A nanobody against a DUF2282 domain-containing protein

A proline in a loop of the target, a DUF2282 domain-containing protein from Hyphomicrobiales, offered its ring to several side chains of the starting nanobody. The binding effects, poses and contacts described here all came from structure-based prediction rather than measurement.

Target sequence: MKLTIIASALLLATAAHSAQPYTLTAKESQIAELSATNYAKEKDATFVSCSNQCTRDDHHVACVIADKSGAKSEVQCSYKTPGCLTQ

Starting nanobody, numbered sequentially along the chain: QVQLQESGGGLVQAGGSLRLSCAASGTTSSSASMGWYRQAPGKQREWVAGIFFGDFTLYADFVKGRFTISRDNAKNTVFLQMNSLKPEDTAVYYCNRFTFSFGAPGDPWGKGTQVTVSS

Modelled complex:
């Protein structure tokens, strides 16, 4: 019980450290923005912004695009291989 | 409908060079983003390089300045110049349309072109 509680706390702390924000390099930010800009074009939308931090361990950051009406949506876009996850 | 034909592979010693070509036929789009991919035995296909809108180029980290993607829009052809080849570059190389919507289909894959780098 005591060791299991300590191990669970260590795993949560380890998971929290592995999930700590990762700040994109300038090159990675450029790739994410390319991803979102071109994804938006495919959806007849426009690029707004991307986060420069990633909390997911999948090489994606949150980016914002806006449709023709100005309505915004969030998409996860890669900063490694250009492209965004479809919703 | 686009059909893709890769060529220019072969056997080369480490440190050598090869130039791959990708001919696109059928309905073409000179503005289409194109990518080179490779698949080594027992591995998943991986992206190598891309050429995008405005002839902007990007490379996978393992390329490290050794490869150059380019295209000739008049001939609907994309190239991959590979220099300083290593045995680890041994793979079948493919080209395809690059889509920015993951999960969206590209074109059917071509046969690819074998690149073999001997030590």
């Amino acid at each position: 019980m005591k060791l299991t509680i300590i191990a669970s706390a260590l795993l949560l702390a380890t998971a929290a450290h592995s999930a700590q924000p990762y700040t994109l390099t300038a090159k990675e930010s450029q790739i994410a923005e390319l991803s979102a800009t071109n994804y938006a074009k495919e959806k007849d939308a426009t690029f707004v912004s991307c986060s420069n931090q990633c909390t997911r361990d999948d090489h994606h950051v949150a980016c914002v695009i806006a449709d023709k009406s100005g309505a915004k949506s969030e998409v996860q876009c890669s900063y490694k291989t250009p492209g965004c996850l479809t919703q | 409908q686009v059909q893709l034909q890769e060529s220019g592979g072969g056997l080369v010693q480490a440190g050598g060079s090869l130039r791959l070509s990708c001919a696109a036929s059928g309905t073409t789009s000179s503005s289409a983003s194109m990518g080179w991919y490779r698949q080594a035995p027992g591995k998943q296909r991986e992206w190598v390089a891309g050429i995008f809108f405005g002839d902007f180029t990007l490379y996978a980290d393992f390329v490290k300045g050794r490869f150059t993607i380019s295209r000739d829009n008049a001939k609907n052809t994309v190239f991959l110049q590979m220099n300083s080849l290593k045995p680890e570059d041994t793979a079948v190389y493919y080209c395809n349309r690059f889509t920015f919507s993951f999960g969206a289909p590209g074109d059917p894959w071509g046969k690819g072109t074998q690149v073999t780098v001997s030590s």

That proline, the target's Pro82, was contacted by the binder's framework residue Trp47, by Phe52 and Leu58 of CDR2, and by Phe98, Phe100 and Phe102 of CDR3. CDR2 also covered helical target residues around Leu34, while the binder's Asp61 formed a salt bridge with target Lys80. Each design was made from, and compared with, the best one so far, called the baseline. Mutations always refer to the binder.

1. Changing leucine 58 to isoleucine, threonine 99 to serine and phenylalanine 100 to leucine greatly reduced predicted binding. In the baseline, Leu58 lay against the target's Ile31, Leu34 and Pro82, and Thr99 only grazed its Glu42. Phe100 nestled among target Asn38, Tyr39, Pro82 and Gly83, with backbone hydrogen bonds to Glu42 and Cys84. Leucine may have filled that space poorly, but the design had no reliable pose, and the mutations could not be judged separately.

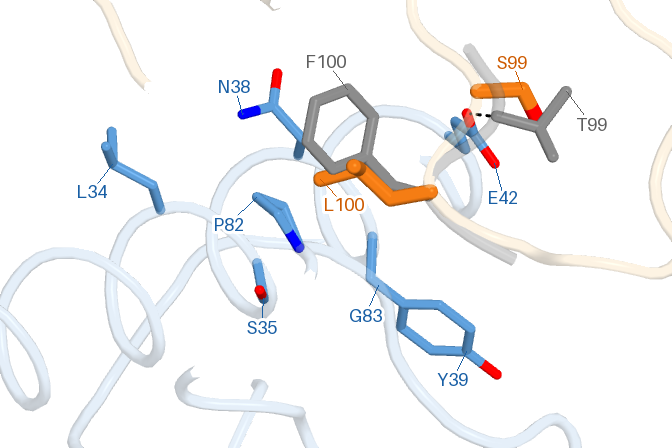
Phenylalanine 100 to leucine and threonine 99 to serine near target Tyr39, Glu42 and Pro82, with old side chains gray, new ones orange and target residues blue. Only one of the repeated predictions is pictured each time, with dashes for its possible hydrogen bonds; some don't hold up in repeat predictions, and the text doesn't count them.

2. A design with phenylalanine 53 to tryptophan, phenylalanine 56 to leucine and phenylalanine 100 to histidine ranked far worse. In CDR2, Phe53 had just brushed the target's Asn38 and Lys41, while Phe56 had rested on its Gln30 and Leu34. Histidine kept a ring at position 100, though a smaller, more polar one. The new complex was too uncertain to show which change mattered.

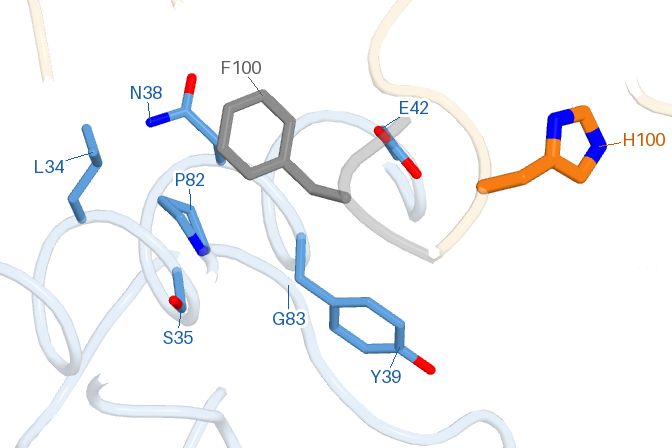
Phenylalanine 100 to histidine, overlaid on the baseline pose near target Asn38, Tyr39 and Pro82.

3. Phenylalanine 52 to valine, phenylalanine 98 to tyrosine and phenylalanine 100 to isoleucine together gave a large predicted loss. All three original rings had touched the target's Pro82, with Phe52 also reaching Leu34 and Phe98 reaching Thr81. Aromatic faces stack well on proline, so removing two may have been costly, although no dependable pose emerged to confirm it.

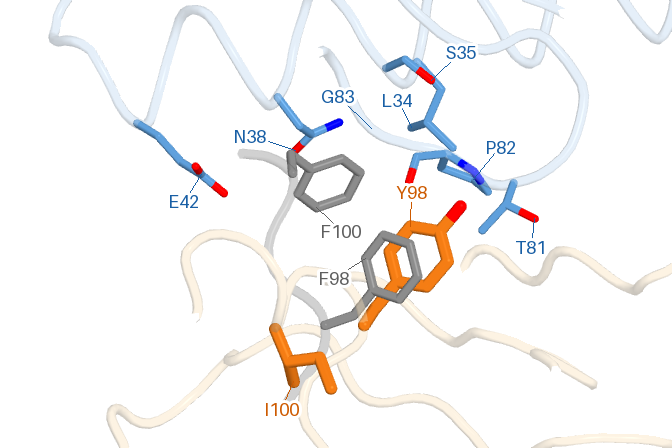
Phenylalanine 100 to isoleucine and phenylalanine 98 to tyrosine, overlaid on the baseline pose near target Thr81 and Pro82.

4. With phenylalanine 52 to proline and threonine 99 to serine, the nanobody badly underperformed in silico. Its placement on the target became uncertain. Serine removed only a methyl group at the edge of the interface, whereas proline removed the ring spanning target Leu34 and Pro82 and constrained the CDR2 backbone. Position 52 was therefore the likelier cause.

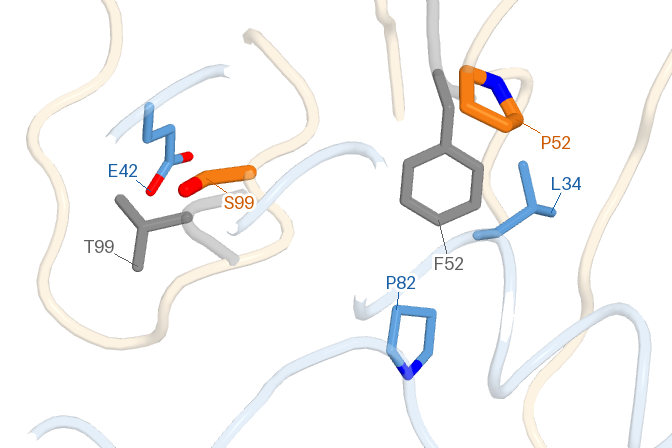
Phenylalanine 52 to proline and threonine 99 to serine, with target Leu34, Glu42 and Pro82.

5. Combining phenylalanine 52 to tyrosine, leucine 58 to phenylalanine and phenylalanine 100 to glutamine sharply reduced predicted binding. The CDR2 mutations added bulk where the binder already met the target's Leu34 and Pro82, and glutamine replaced a hydrophobic ring with a polar amide. Crowding and lost packing were both plausible, but without a trustworthy pose they could not be distinguished.

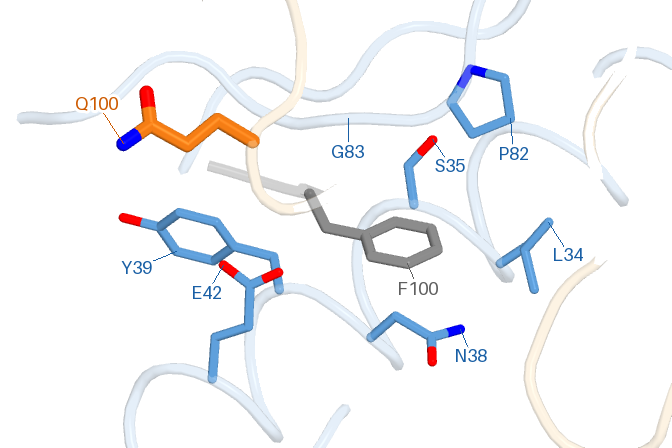
Phenylalanine 100 to glutamine, overlaid on the baseline pose near target Asn38, Tyr39 and Gly83.

6. The single mutation phenylalanine 100 to lysine ranked far worse. No convincing pose remained, and this time the loss belonged to one position. Lysine might have seemed a partner for the target's Glu42, but the baseline's hydrogen bond there used the binder's backbone. The space between target Tyr39 and Pro82 apparently suited a broad, nonpolar ring, a reading consistent with the earlier replacements.

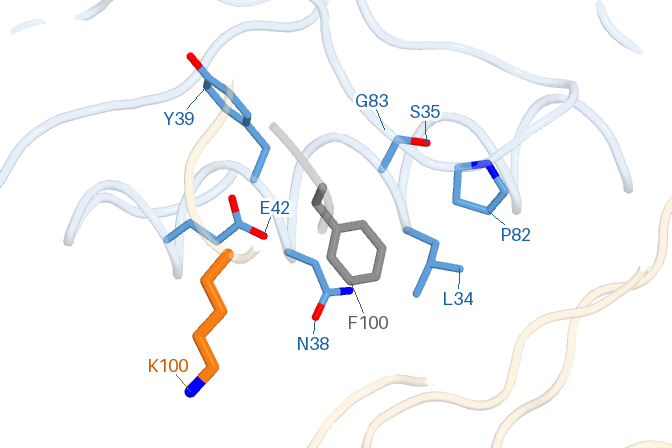
Phenylalanine 100 to lysine, overlaid on the baseline pose near target Tyr39, Glu42 and Pro82.

7. A large predicted loss followed phenylalanine 53 to tryptophan, phenylalanine 100 to glutamine and serine 101 to tyrosine. Ser101 of CDR3 had touched the target's Tyr39 and hydrogen-bonded to its Glu42 through both backbone and side chain. Tyrosine would hold its hydroxyl much farther out, probably beyond that partner. However, the pose was unresolved, and losing Phe100 could have been sufficient.

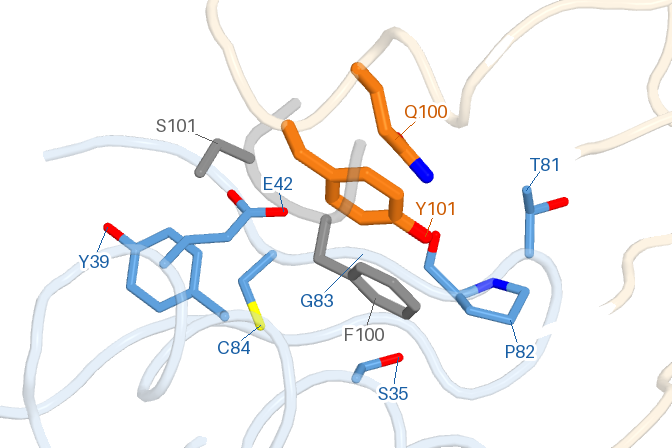
Phenylalanine 100 to glutamine and serine 101 to tyrosine, overlaid on the baseline pose near target Tyr39 and Glu42.

8. Mutating phenylalanine 52 to leucine and phenylalanine 56 to tryptophan left the design far behind the baseline in silico. The original rings had shared the target's Leu34. Both replacements were hydrophobic, yet no reliable complex was predicted, suggesting that shape mattered on this patch as well as nonpolar character.

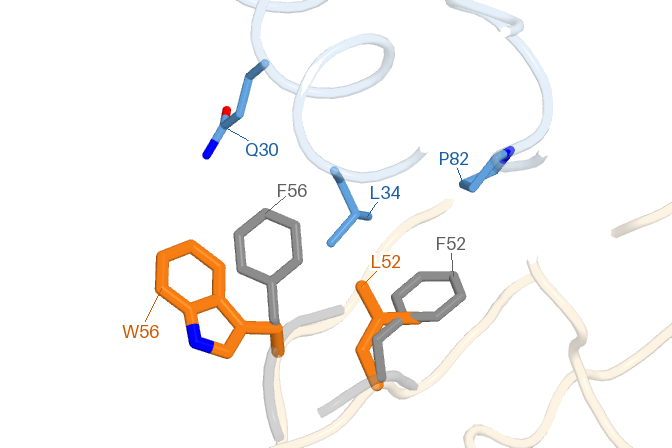
Phenylalanine 52 to leucine and phenylalanine 56 to tryptophan, overlaid on the baseline pose near target Gln30, Leu34 and Pro82.

9. Phenylalanine 98 to methionine improved predicted binding. Phe98 had lain against the target's Thr81 and Pro82, whereas Met98 kept only the proline contact. A flexible, nonpolar chain may have settled more easily there, but the contacts alone did not explain the gain. This design became the baseline.

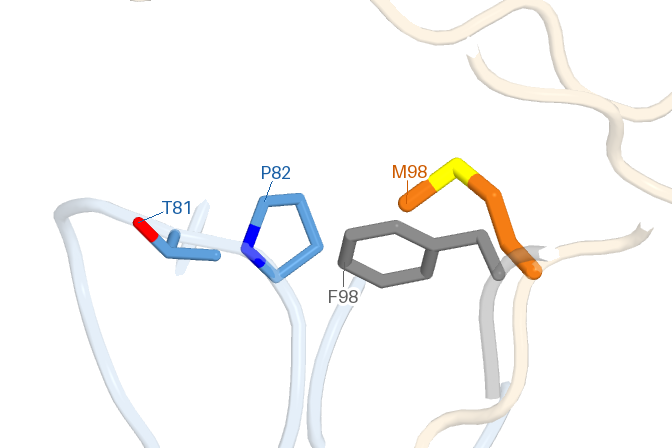
Phenylalanine 98 to methionine beside target Thr81 and Pro82.

10. Phenylalanine 100 to leucine, serine 101 to methionine and phenylalanine 102 to leucine ranked far worse together. Phe102 had covered the target's Ser78 and its loop from Pro82 to Leu85, with a backbone-to-backbone hydrogen bond to Cys84. The design altered the whole CDR3 stretch that gripped this loop and Glu42. Its pose could not be established, and no single mutation could be held responsible.

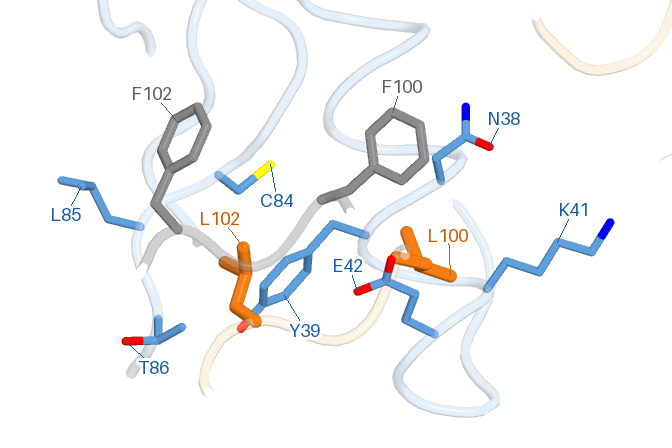
Phenylalanine 100 to leucine and phenylalanine 102 to leucine, overlaid on the baseline pose near target Tyr39, Cys84 and Leu85.

11. Predicted binding fell steeply with phenylalanine 56 to valine, phenylalanine 102 to arginine and glycine 106 to serine. Val56 lost the target's Gln30 and scarcely reached Leu34. Arg102 only skimmed target Cys84 and Thr86, giving up the earlier packing and the backbone hydrogen bond. Position 106 of CDR3 made no lasting target contact before or after, so the thinner contacts at 56 and 102 seemed the likelier explanation.

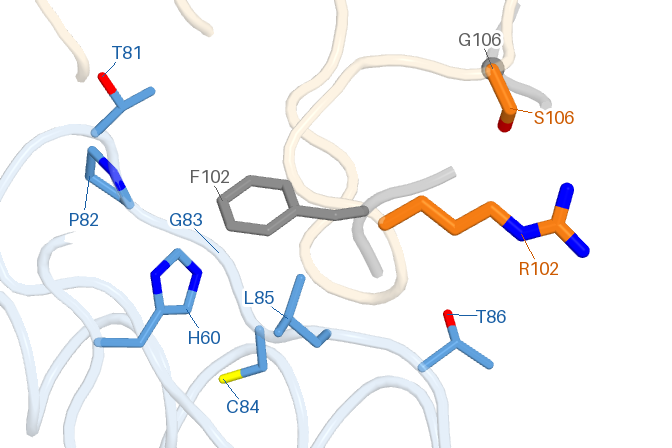
Phenylalanine 102 to arginine and glycine 106 to serine, with target His60, Cys84, Leu85 and Thr86.

12. The pair phenylalanine 52 to threonine and phenylalanine 56 to tyrosine produced a large predicted loss. Both baseline rings had leaned on the target's Leu34, and both replacements brought a hydroxyl toward that nonpolar residue, with threonine also much shorter. The pose was again uncertain. Every design altering Phe52 had fared poorly, though always with other mutations present.

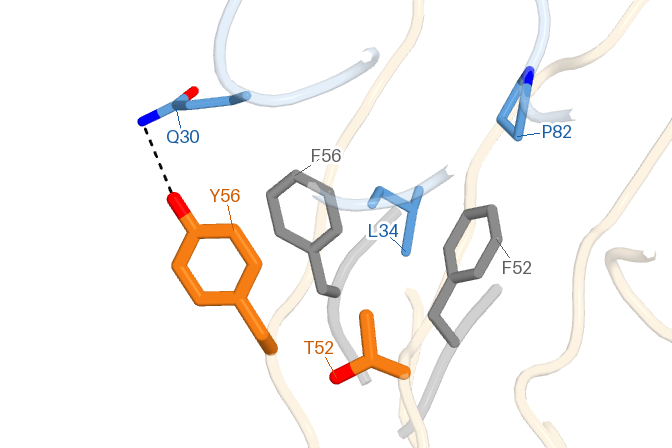
Phenylalanine 52 to threonine and phenylalanine 56 to tyrosine, with target Gln30, Leu34 and Pro82.

13. A design carrying serine 33 to glutamate and serine 101 to leucine strongly underperformed in silico. Ser33 of CDR1 had made only slight contact with the target's Asn38, and glutamate added size and charge there. Leu101 could not reproduce serine's side-chain hydrogen bond to target Glu42. That was a plausible cost, but no firm pose was available to check it.

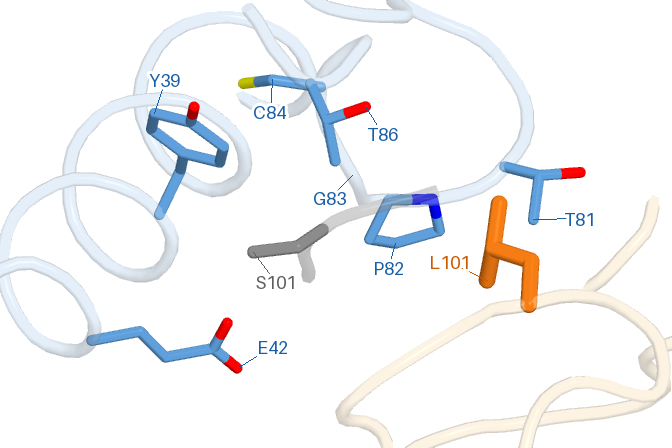
Serine 101 to leucine, overlaid on the baseline pose near target Tyr39 and Glu42.

14. Phenylalanine 56 to isoleucine, leucine 58 to glutamate and threonine 99 to serine yielded a predicted gain. Glu58 kept leucine's contacts with the target's Ile31 and Leu34 and added a salt bridge to its Lys27. Ile56 held target Leu34 but released Gln30, Ser99 stayed peripheral, and the binder's Trp47 gained contact with target Ile31. Glutamate's ability to pack with its stem and pair with its charged tip offered a likely explanation, though it was not tested alone. All three mutations joined Met98 in the baseline.

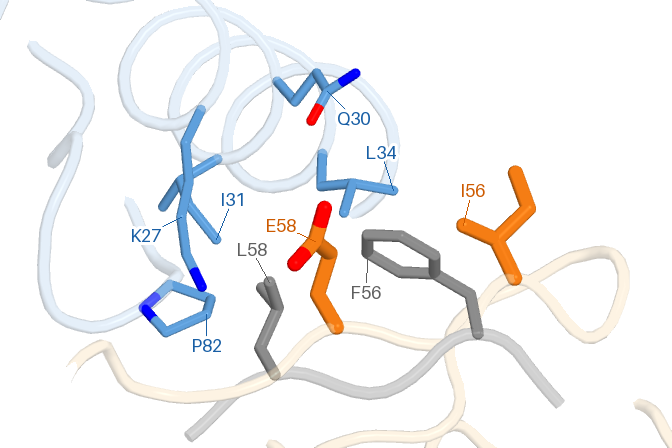
Leucine 58 to glutamate and phenylalanine 56 to isoleucine, with target Lys27, Ile31 and Leu34.

15. Changing isoleucine 56 to leucine reduced predicted binding. Ile56 had rested on the target's Leu34, but Leu56 found no stable contact, and the binder's Trp47 lost target Ile31. Because the two side chains are isomers, the position of the branch probably mattered. Ile56 was retained.

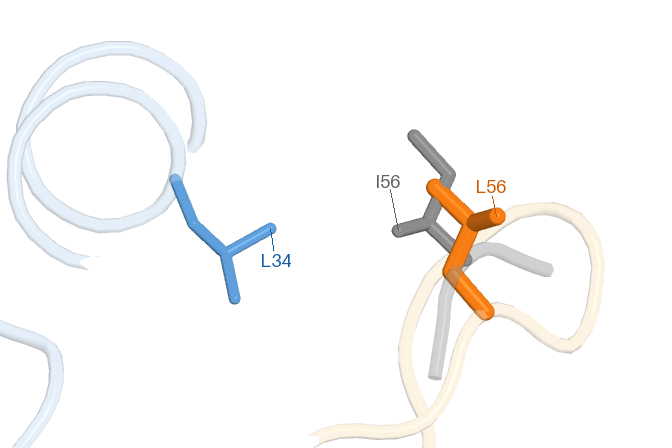
Isoleucine 56 to leucine beside target Leu34.

16. Methionine 98 to phenylalanine, combined with phenylalanine 102 to glutamate, outperformed the baseline in silico. The restored Phe98 contacted the target's Pro82, as methionine had. Glu102 gave up target Ser78, Thr81 and Pro82, but kept Gly83, Cys84, Leu85 and the backbone bond to Cys84. It also lay against the target's His60 and hydrogen-bonded to it. Elsewhere, the binder's Phe100 gained target Ser35, while Trp47 lost target Ile31 and the binder's Tyr59 lost a backbone hydrogen bond to target Lys27. The polar link to His60 may have outweighed these losses, although neither mutation was isolated. Both were carried forward.

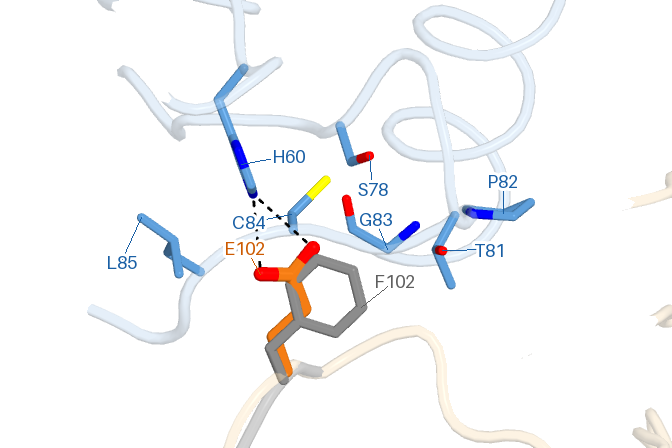
Phenylalanine 102 to glutamate, with target His60, Gly83, Cys84 and Leu85.

Design 16 was the best overall, ranking far better than the start, with a confidently predicted interface. It differed from the start by Ile56, Glu58, Ser99 and Glu102.

Final sequence: QVQLQESGGGLVQAGGSLRLSCAASGTTSSSASMGWYRQAPGKQREWVAGIFFGDITEYADFVKGRFTISRDNAKNTVFLQMNSLKPEDTAVYYCNRFSFSEGAPGDPWGKGTQVTVSS

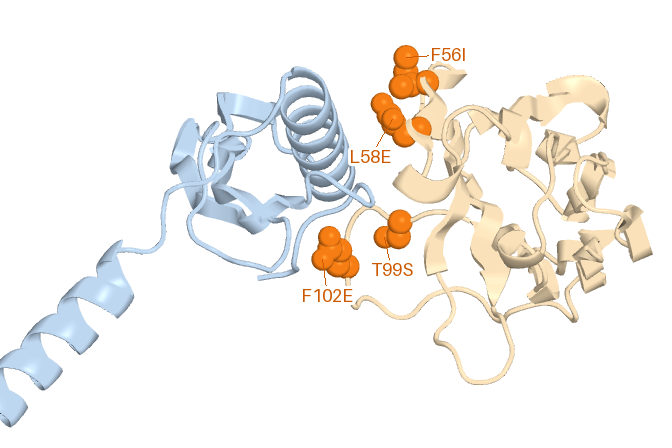
The whole final complex, with the target pale blue, the binder pale orange and side chains that differ from the start as orange spheres.

For this target, the predictions favored a hydrophobic core around its Pro82, supplied by the binder's Trp47, Phe52, Phe100 and either phenylalanine or methionine at 98. Phe100 had the most direct support, and the small hydroxyl side chain of Ser101 suited target Glu42. Binder positions 100 and 102 anchored CDR3 through backbone bonds to target Cys84. Around this core, the predictions favored acidic binder residues, with Glu58 facing target Lys27, Asp61 facing Lys80 and Glu102 facing His60. Isoleucine was preferred to leucine at binder position 56, although it made no steady contact in the final model. The changes to avoid were replacing Phe100 and, on the weaker evidence of combined mutations, replacing Phe52, enlarging Ser101 or placing arginine at 102.